Biochemist: What is this target, and which part of it does the binder cover? Here are the two chains, numbered sequentially from the first residue shown, so the nanobody's numbers don't follow an antibody scheme.

Target, a type III secretion chaperone of the CesD/SycD/LcrH family from Salmonella enterica: MINDDNAGLSGVDVDELIKAIHGGATLKTLNGISDEVMDELHNMAYAFYQNEKLDEAIALYRFLYIYDFYNAEYAMGIGAILQLKKQYDKAIDFYALAYALSRHDYRPMFYAGECNLMLGKLIQAKECFKIVKEESDEKSLTDKAEIYLNVINERCGDFKSDEEMKNVHGNE

Starting binder, a nanobody: QVQLVESGGGLVQAGGSLRLSCAASGSISSMSVMGWYRQAPGKQRELVAAITSHGVTAYADSVKGRFTLSRDNAKNTVYLQMNSLKPEDTAVYYCNVQFSSSYWGQGTQVTVSS

Predicted structure:
Amino acid sequence: MINDDNAGLSGVDVDELIKAIHGGATLKTLNGISDEVMDELHNMAYAFYQNEKLDEAIALYRFLYIYDFYNAEYAMGIGAILQLKKQYDKAIDFYALAYALSRHDYRPMFYAGECNLMLGKLIQAKECFKIVKEESDEKSLTDKAEIYLNVINERCGDFKSDEEMKNVHGNE
Amino acid sequence: QVQLVESGGGLVQAGGSLRLSCAASGSISSMSVMGWYRQAPGKQRELVAAITSHGVTAYADSVKGRFTLSRDNAKNTVYLQMNSLKPEDTAVYYCNVQFSSSYWGQGTQVTVSS
């Protein structure tokens, strides 16, 4: 990969890039990738995600993630795609990592809450939403978390069994 | 409360290996991220490696290919295998468990002589 020419990568066939990544492109092969090239690859991954080309999107996000673990957006992207693919357990792992890496971003905690809810893990979902409600500065996110908490509590109450909470979730 | 017990640090010559371990006592969330940070004299604490309960890992660029982090959920223990050690790896290594709160070990010294 040429590491200093974004114009070269803006003209690259994205399908061929994805094929190369699936074919075993390594960190060694990609060493020296500029921040500008990383941003272009991220834009491509997001475009695939927006167009519901999830296999292509996740391949690029996994590549970006392996190259730069410090950028929590890449782990977030993987989590989001796995959530859309209904692989909620796996999505939660990537959201947990994104949260640990970002420290100030509560979006991964909120999305982990949604994934736990879909799995019928209501105690874990409530824990996630409580953390968002109590610690996030983003009102839109805390408002959404409070809505989830109110719905869970209204349907199940604090003293209802885990079985009842699971049944409410599972009937959706 | 979570308590972390670290072991395995010490003095080693460049090119050598060390294995750090960290056992968490108490209840930790299945969503917790465990790992290691390090702090060299006069520098800020930096991430070395992190691992989720299902084995998703993250590594600092400076240690990729040389360090391997693994996790035993039954024992709430993480292991950091450090190979091909360099003098630049000299630091105090801190175990970390993070979910809603962050818990830190006491630190273990790793010294790599040239």

Structural biologist: Chaperones of this family hold secretion proteins in the bacterial cell before export. The modelled site is mostly helical and largely greasy, with target residues Ile92, Phe94, Ala96, Leu97, Ala100, Met109, Cys128 and Ile131. Phe69, Tyr70 and Arg103 add loop surface, and Asp93 and Glu127 bring negative charge. Everything said here about structure or binding is a computed, plausible guess from a prediction model; nothing has been measured.

Biochemist: The first trial is F99Y, in CDR3. Phe99 of the binder packs against the target's Met109, Glu127 and Ile131. What does a tyrosine do there?

Structural biologist: It is predicted to weaken binding, so the working design keeps Phe99. The model doesn't settle on a placement for Tyr99. A likely reason is that the added hydroxyl is a poor match for greasy neighbors such as Met109 and Ile131.

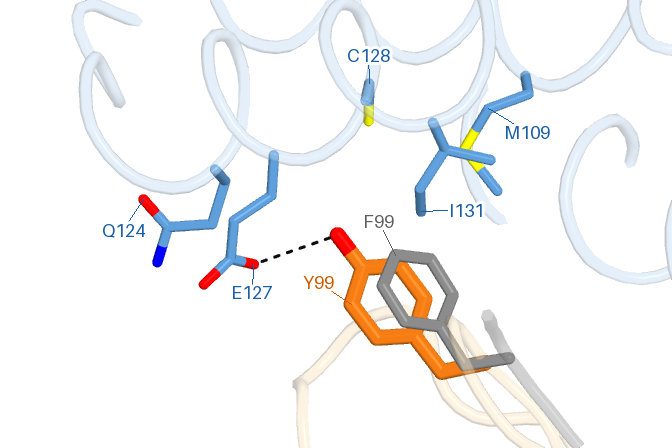
F99Y in close-up, with the old side chain in gray, the new one in orange and target residues including Met109, Glu127 and Ile131 in blue. Only one of the repeated predictions is pictured each time, with dashes for its possible hydrogen bonds; the discussion ignores those that don't recur across predictions.

Biochemist: Next is V33I in CDR1. Val33 sits against the target's Ala96, Leu97 and Ala100. How does one extra carbon fare?

Structural biologist: Binding is predicted to weaken by a large margin, and valine stays. No reliable position emerges for Ile33. Perhaps the space beside those two alanines is too tight for a longer side chain.

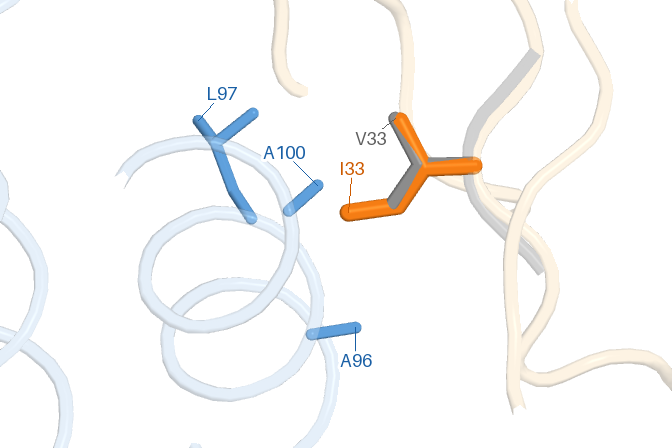
V33I laid onto the earlier design's pose, beside target residues Ala96, Leu97 and Ala100.

Biochemist: A58V is in CDR2, where Ala58 touches the target's Phe69 and Leu97. Is this a similar change in size?

Structural biologist: Similar, yes: a small side chain becomes a bulkier one. The swap is predicted to weaken binding strongly, and Ala58 remains. The model can't place Val58 with confidence, so crowding against Phe69 and Leu97 is only an inference.

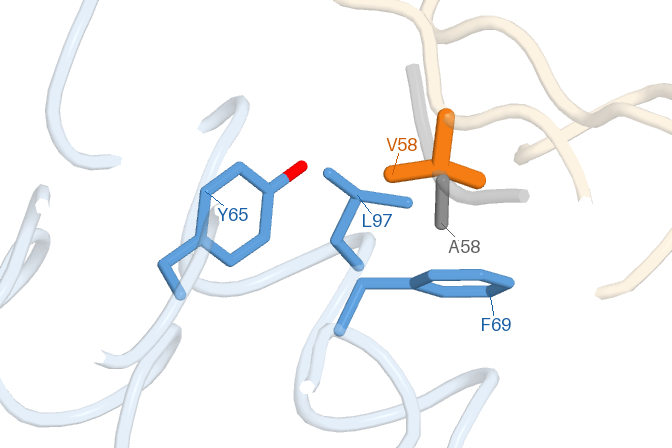
A58V in close-up, with target residues Tyr65, Phe69 and Leu97.

Biochemist: Back to position 33, this time with V33A. The valine's partners are still Ala96, Leu97 and Ala100. What happens when the side chain shrinks?

Structural biologist: This too is predicted to weaken binding greatly, so the working design is unchanged. Ala33 has no dependable modelled placement. The smaller side chain probably fills less of the greasy surface; together with V33I, that suggests valine's size suits this spot.

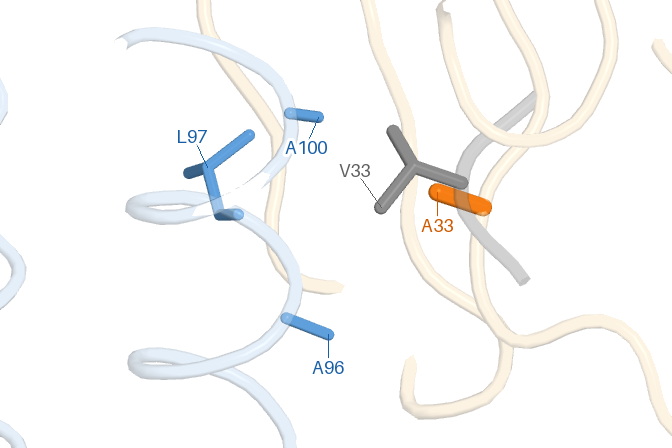
V33A laid onto the earlier design's pose, beside target residues Ala96, Leu97 and Ala100.

Biochemist: Y59R replaces an aromatic ring with a positive charge at the end of CDR2. Tyr59 packs on the target's Phe69. What is the effect?

Structural biologist: Predicted binding stays about the same, and the swap isn't carried forward. Arg59 only grazes Phe69. The ring's contact seems to contribute little, since losing most of it costs so little.

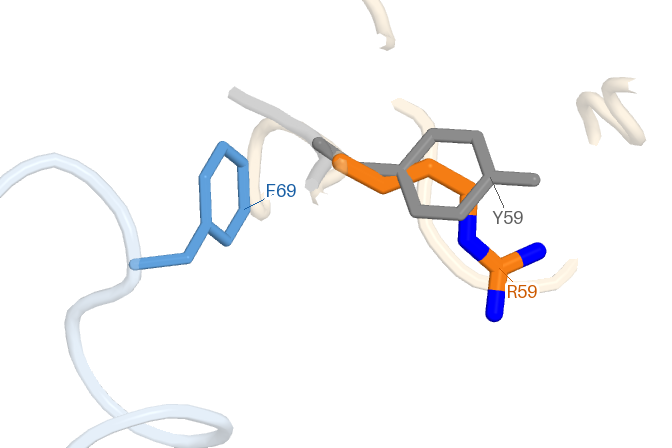
Y59R in close-up, beside target residue Phe69.

Biochemist: A58E returns to the small alanine against Phe69 and Leu97, now with a long, negatively charged side chain. How does it do?

Structural biologist: It is predicted to weaken binding, and alanine is kept. Glu58 gains a hydrogen bond to the target's Tyr65 and packs on Tyr65 and Phe69. However, the binder's Thr57 loses its backbone hydrogen bond to Tyr65, and Lys64 loses its contacts with Ile66 and Phe69. The new bond probably doesn't repay those losses.

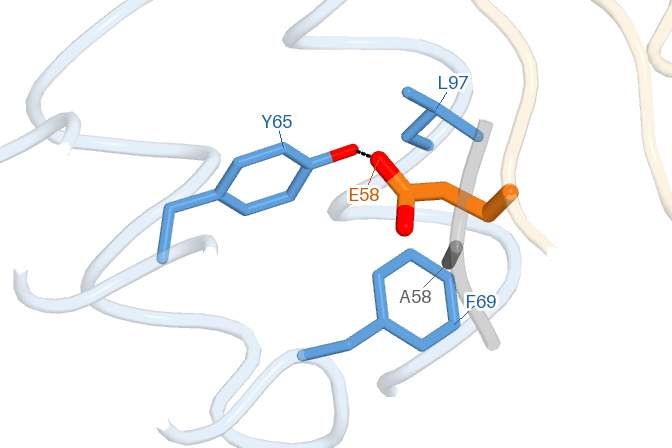
A58E in close-up, with target residues Tyr65, Phe69 and Leu97.

Biochemist: T52S is also in CDR2. Thr52 hydrogen-bonds to the target's Asp93 and packs on it. Serine keeps the hydroxyl and drops a methyl. Does that matter?

Structural biologist: Apparently so: the swap is predicted to weaken binding, and threonine stays. The pose of Ser52 is uncertain. The missing methyl may cost some packing, even though the hydroxyl is still there.

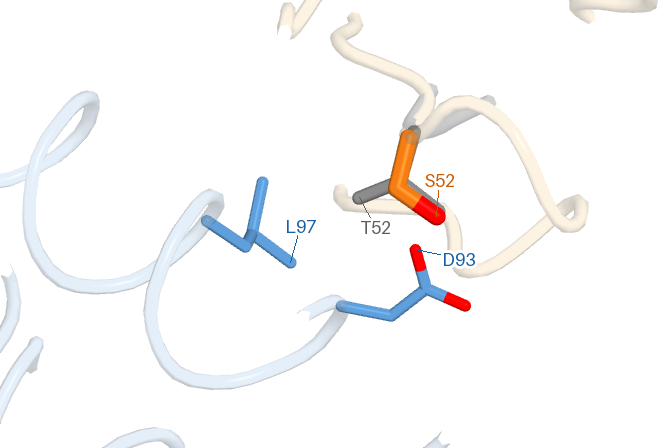
T52S in close-up, with target residues Asp93 and Leu97.

Biochemist: And T52L, at the same position? It gives up the hydroxyl that can bond to Asp93 and adds greasy bulk.

Structural biologist: Here the predicted weakening is large, and Thr52 again remains. The model finds no trustworthy placement for Leu52. Leucine's side chain can't hydrogen-bond to Asp93, which plausibly explains much of the damage.

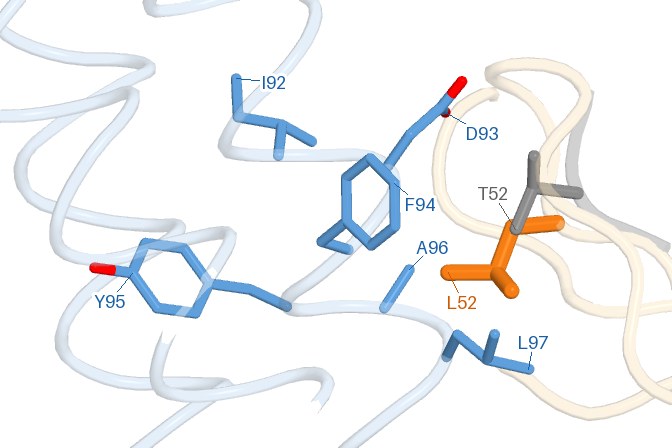
T52L laid onto the earlier design's pose, with target residues including Asp93, Phe94 and Leu97.

Biochemist: M31Y is in CDR1. Met31 packs on the target's Ile92 and Cys128. What does a bulky aromatic do in its place?

Structural biologist: It is predicted to weaken binding, leaving methionine in the working design. Tyr31 isn't placed confidently. Tyrosine is more rigid and more polar than methionine, so it may fit this greasy patch less well.

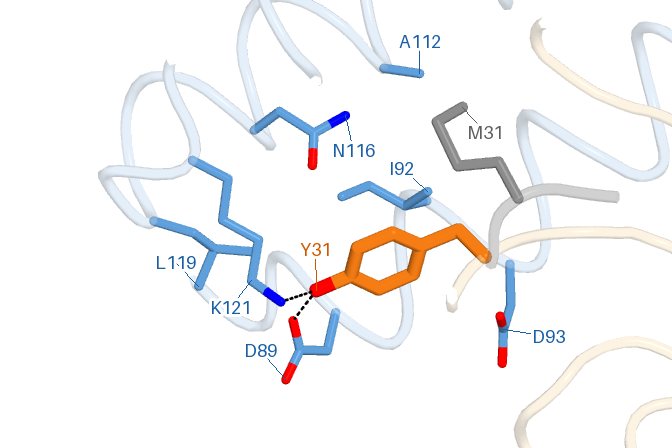
M31Y in close-up, with target residues including Ile92, Ala112 and Asn116.

Biochemist: V56L lengthens a greasy side chain in CDR2. Val56 packs on the target's Asp93 and Phe94. Is there room?

Structural biologist: Perhaps not. The swap is predicted to weaken binding severely, and valine is retained. With no firm pose for Leu56, a clash from its extra length is a reasonable guess, not something the contacts show.

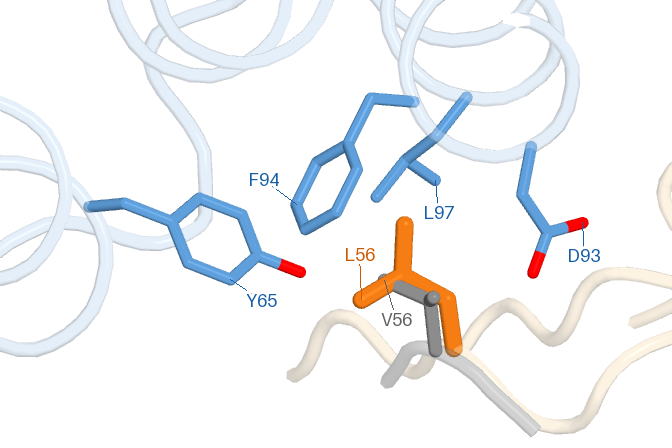
V56L in close-up, with target residues Tyr65, Asp93, Phe94 and Leu97.

Biochemist: T57L is right next door. Thr57 holds the target's Tyr65 through a backbone hydrogen bond. What follows from swapping its polar side chain for a greasy one?

Structural biologist: This swap is predicted to strengthen binding, so Leu57 joins the working design. The same backbone hydrogen bond to Tyr65 is present, and no new contact appears. The listed contacts therefore don't explain the gain.

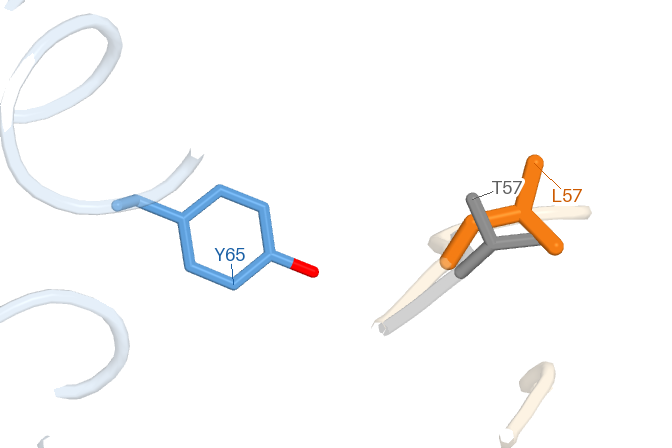
T57L in close-up, beside target residue Tyr65.

Biochemist: With Leu57 in place, the next trial is S30N in CDR1. Ser30 has no steady contact with the target. Does a larger polar side chain find one?

Structural biologist: Predicted binding is essentially unchanged, and Ser30 stays. Asn30 does form a hydrogen bond to the target's Asn116. That bond may be offset by what both polar groups give up in leaving water.

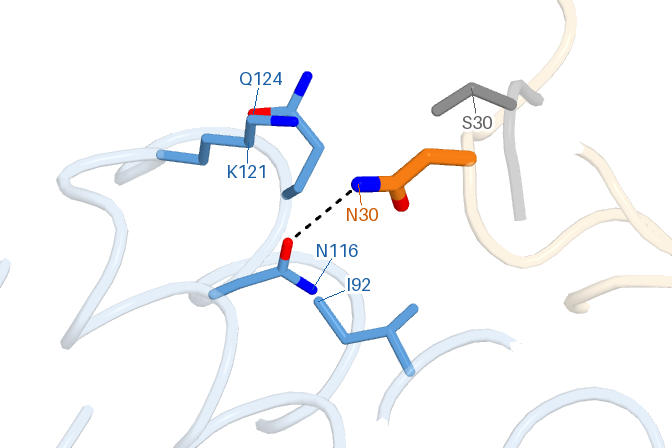
S30N in close-up, with target residues Ile92, Asn116, Lys121 and Gln124.

Biochemist: S102Q is in CDR3, at another serine without a steady target contact. What does the longer glutamine do?

Structural biologist: Binding is predicted to strengthen, and Gln102 is carried forward alongside Leu57. Its side chain packs on the target's Arg103, and the binder's Phe99 also picks up contact with Cys128. Greater reach is the likely reason, as serine is too short to make much contact.

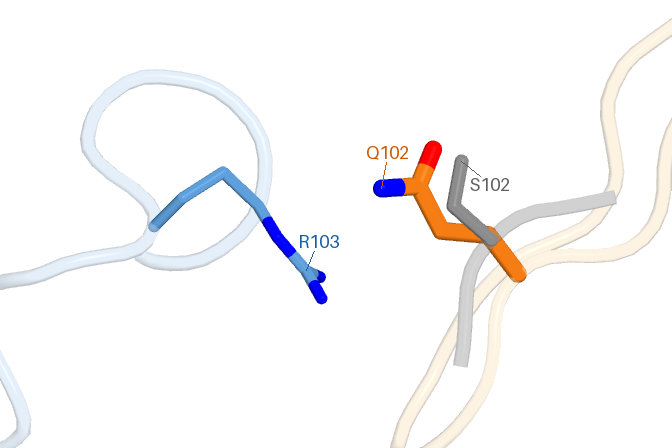
S102Q in close-up, beside target residue Arg103.

Biochemist: A58K puts a long, positively charged side chain where Ala58 meets Phe69 and Leu97. What now?

Structural biologist: The swap is predicted to weaken binding by a wide margin, so alanine holds its place. Yet Lys58 makes more contacts: it packs on Tyr65, Phe69, Leu97 and Leu101, and its side chain hydrogen-bonds to the backbone of Asp68 and Phe69. Fitting a long, charged chain among greasy residues may cost more than those contacts return.

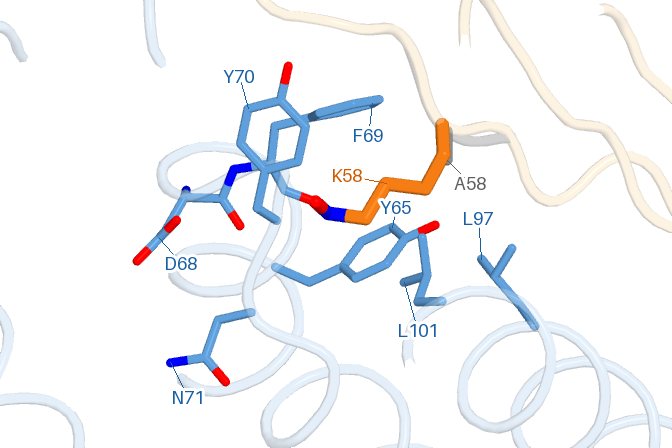
A58K in close-up, with target residues including Tyr65, Asp68, Phe69 and Leu97.

Biochemist: S100R is in CDR3, where Ser100 packs on the target's Ile131. Are there acidic residues within reach of an arginine?

Structural biologist: There are, but predicted binding is about the same, and serine stays. Arg100 forms salt bridges with Glu134 and Glu135, still packs on Ile131, and makes a backbone hydrogen bond to Arg103. Phe99 loses its contact with Cys128. Salt bridges at an exposed surface often add little, because water already satisfies the charges.

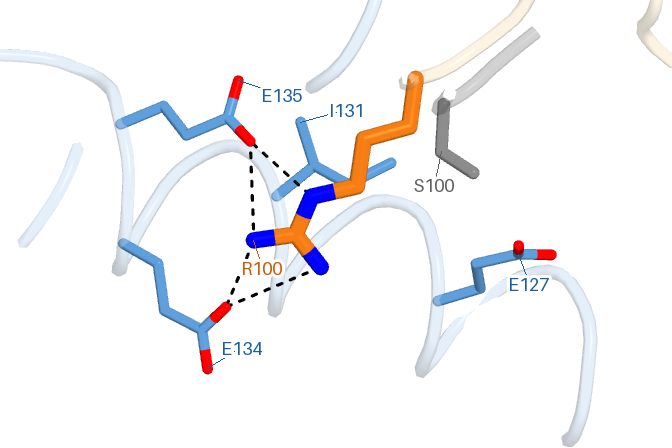
S100R in close-up, with target residues Glu127, Ile131, Glu134 and Glu135.

Biochemist: S53Y is in CDR2, where Ser53 only brushes the target's Asp93. What does a large aromatic side chain change?

Structural biologist: It is predicted to strengthen binding, and Tyr53 enters the working design. Oddly, Tyr53 also does no more than brush Asp93, so the contacts leave this gain unexplained.

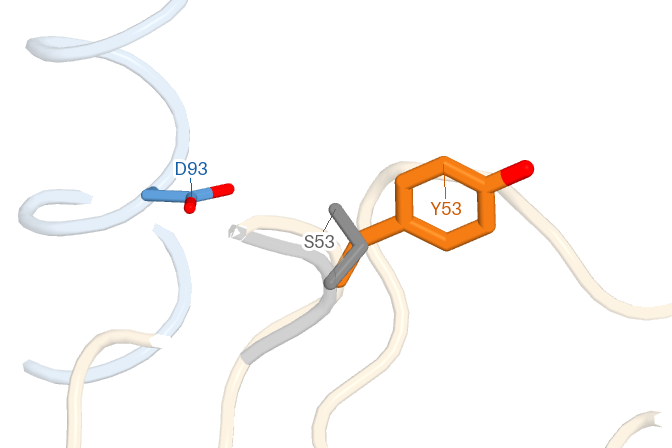
S53Y in close-up, beside target residue Asp93.

Biochemist: So which design comes out on top?

Structural biologist: The working design after S53Y, which carries T57L, S102Q and S53Y. Its predicted binding is far stronger than the starting nanobody's.

Best design: QVQLVESGGGLVQAGGSLRLSCAASGSISSMSVMGWYRQAPGKQRELVAAITYHGVLAYADSVKGRFTLSRDNAKNTVYLQMNSLKPEDTAVYYCNVQFSSQYWGQGTQVTVSS

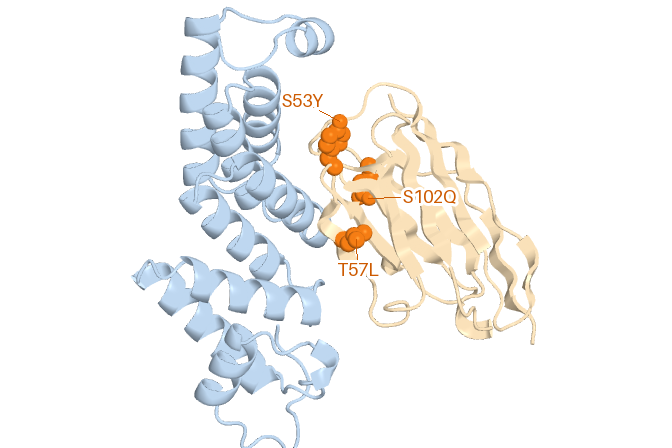
The whole final complex, with the target in pale blue, the binder in pale orange and the side chains that differ from the start as orange spheres.

Biochemist: What does this target want from a binder, then?

Structural biologist: The predictions favor side chains closely matched in size to a greasy helical surface. At position 33, valine does better than either isoleucine or alanine against Ala96, Leu97 and Ala100. Position 58 favors a small alanine: valine, glutamate and lysine all do worse, even when they add contacts. Position 56 favors valine over leucine, and position 31 favors methionine over tyrosine.

Biochemist: And the polar contacts?

Structural biologist: Asp93 is the main polar anchor, held by Thr52 and His54 in the final model. Threonine does better than serine or leucine at 52, so both its hydroxyl and its methyl seem useful; His54 is untested. In CDR3, position 99 favors a plain aromatic ring, phenylalanine over tyrosine. Arg103 is also worth reaching: in the final model it takes hydrogen bonds with Gln98 and with the backbone of Phe99 and Ser100.

Biochemist: Where should a designer stay cautious?

Structural biologist: With the gains at 57, 102 and 53. Each is predicted to help when added, but Gln102 and Tyr53 show no steady contact of their own in the final model, so the reasons remain open. New polar bonds are no guarantee either, as S30N, S100R and A58K show. The predictions favor keeping the tightly packed core of the interface and exploring residues at its edges, while avoiding extra bulk or charge at position 58.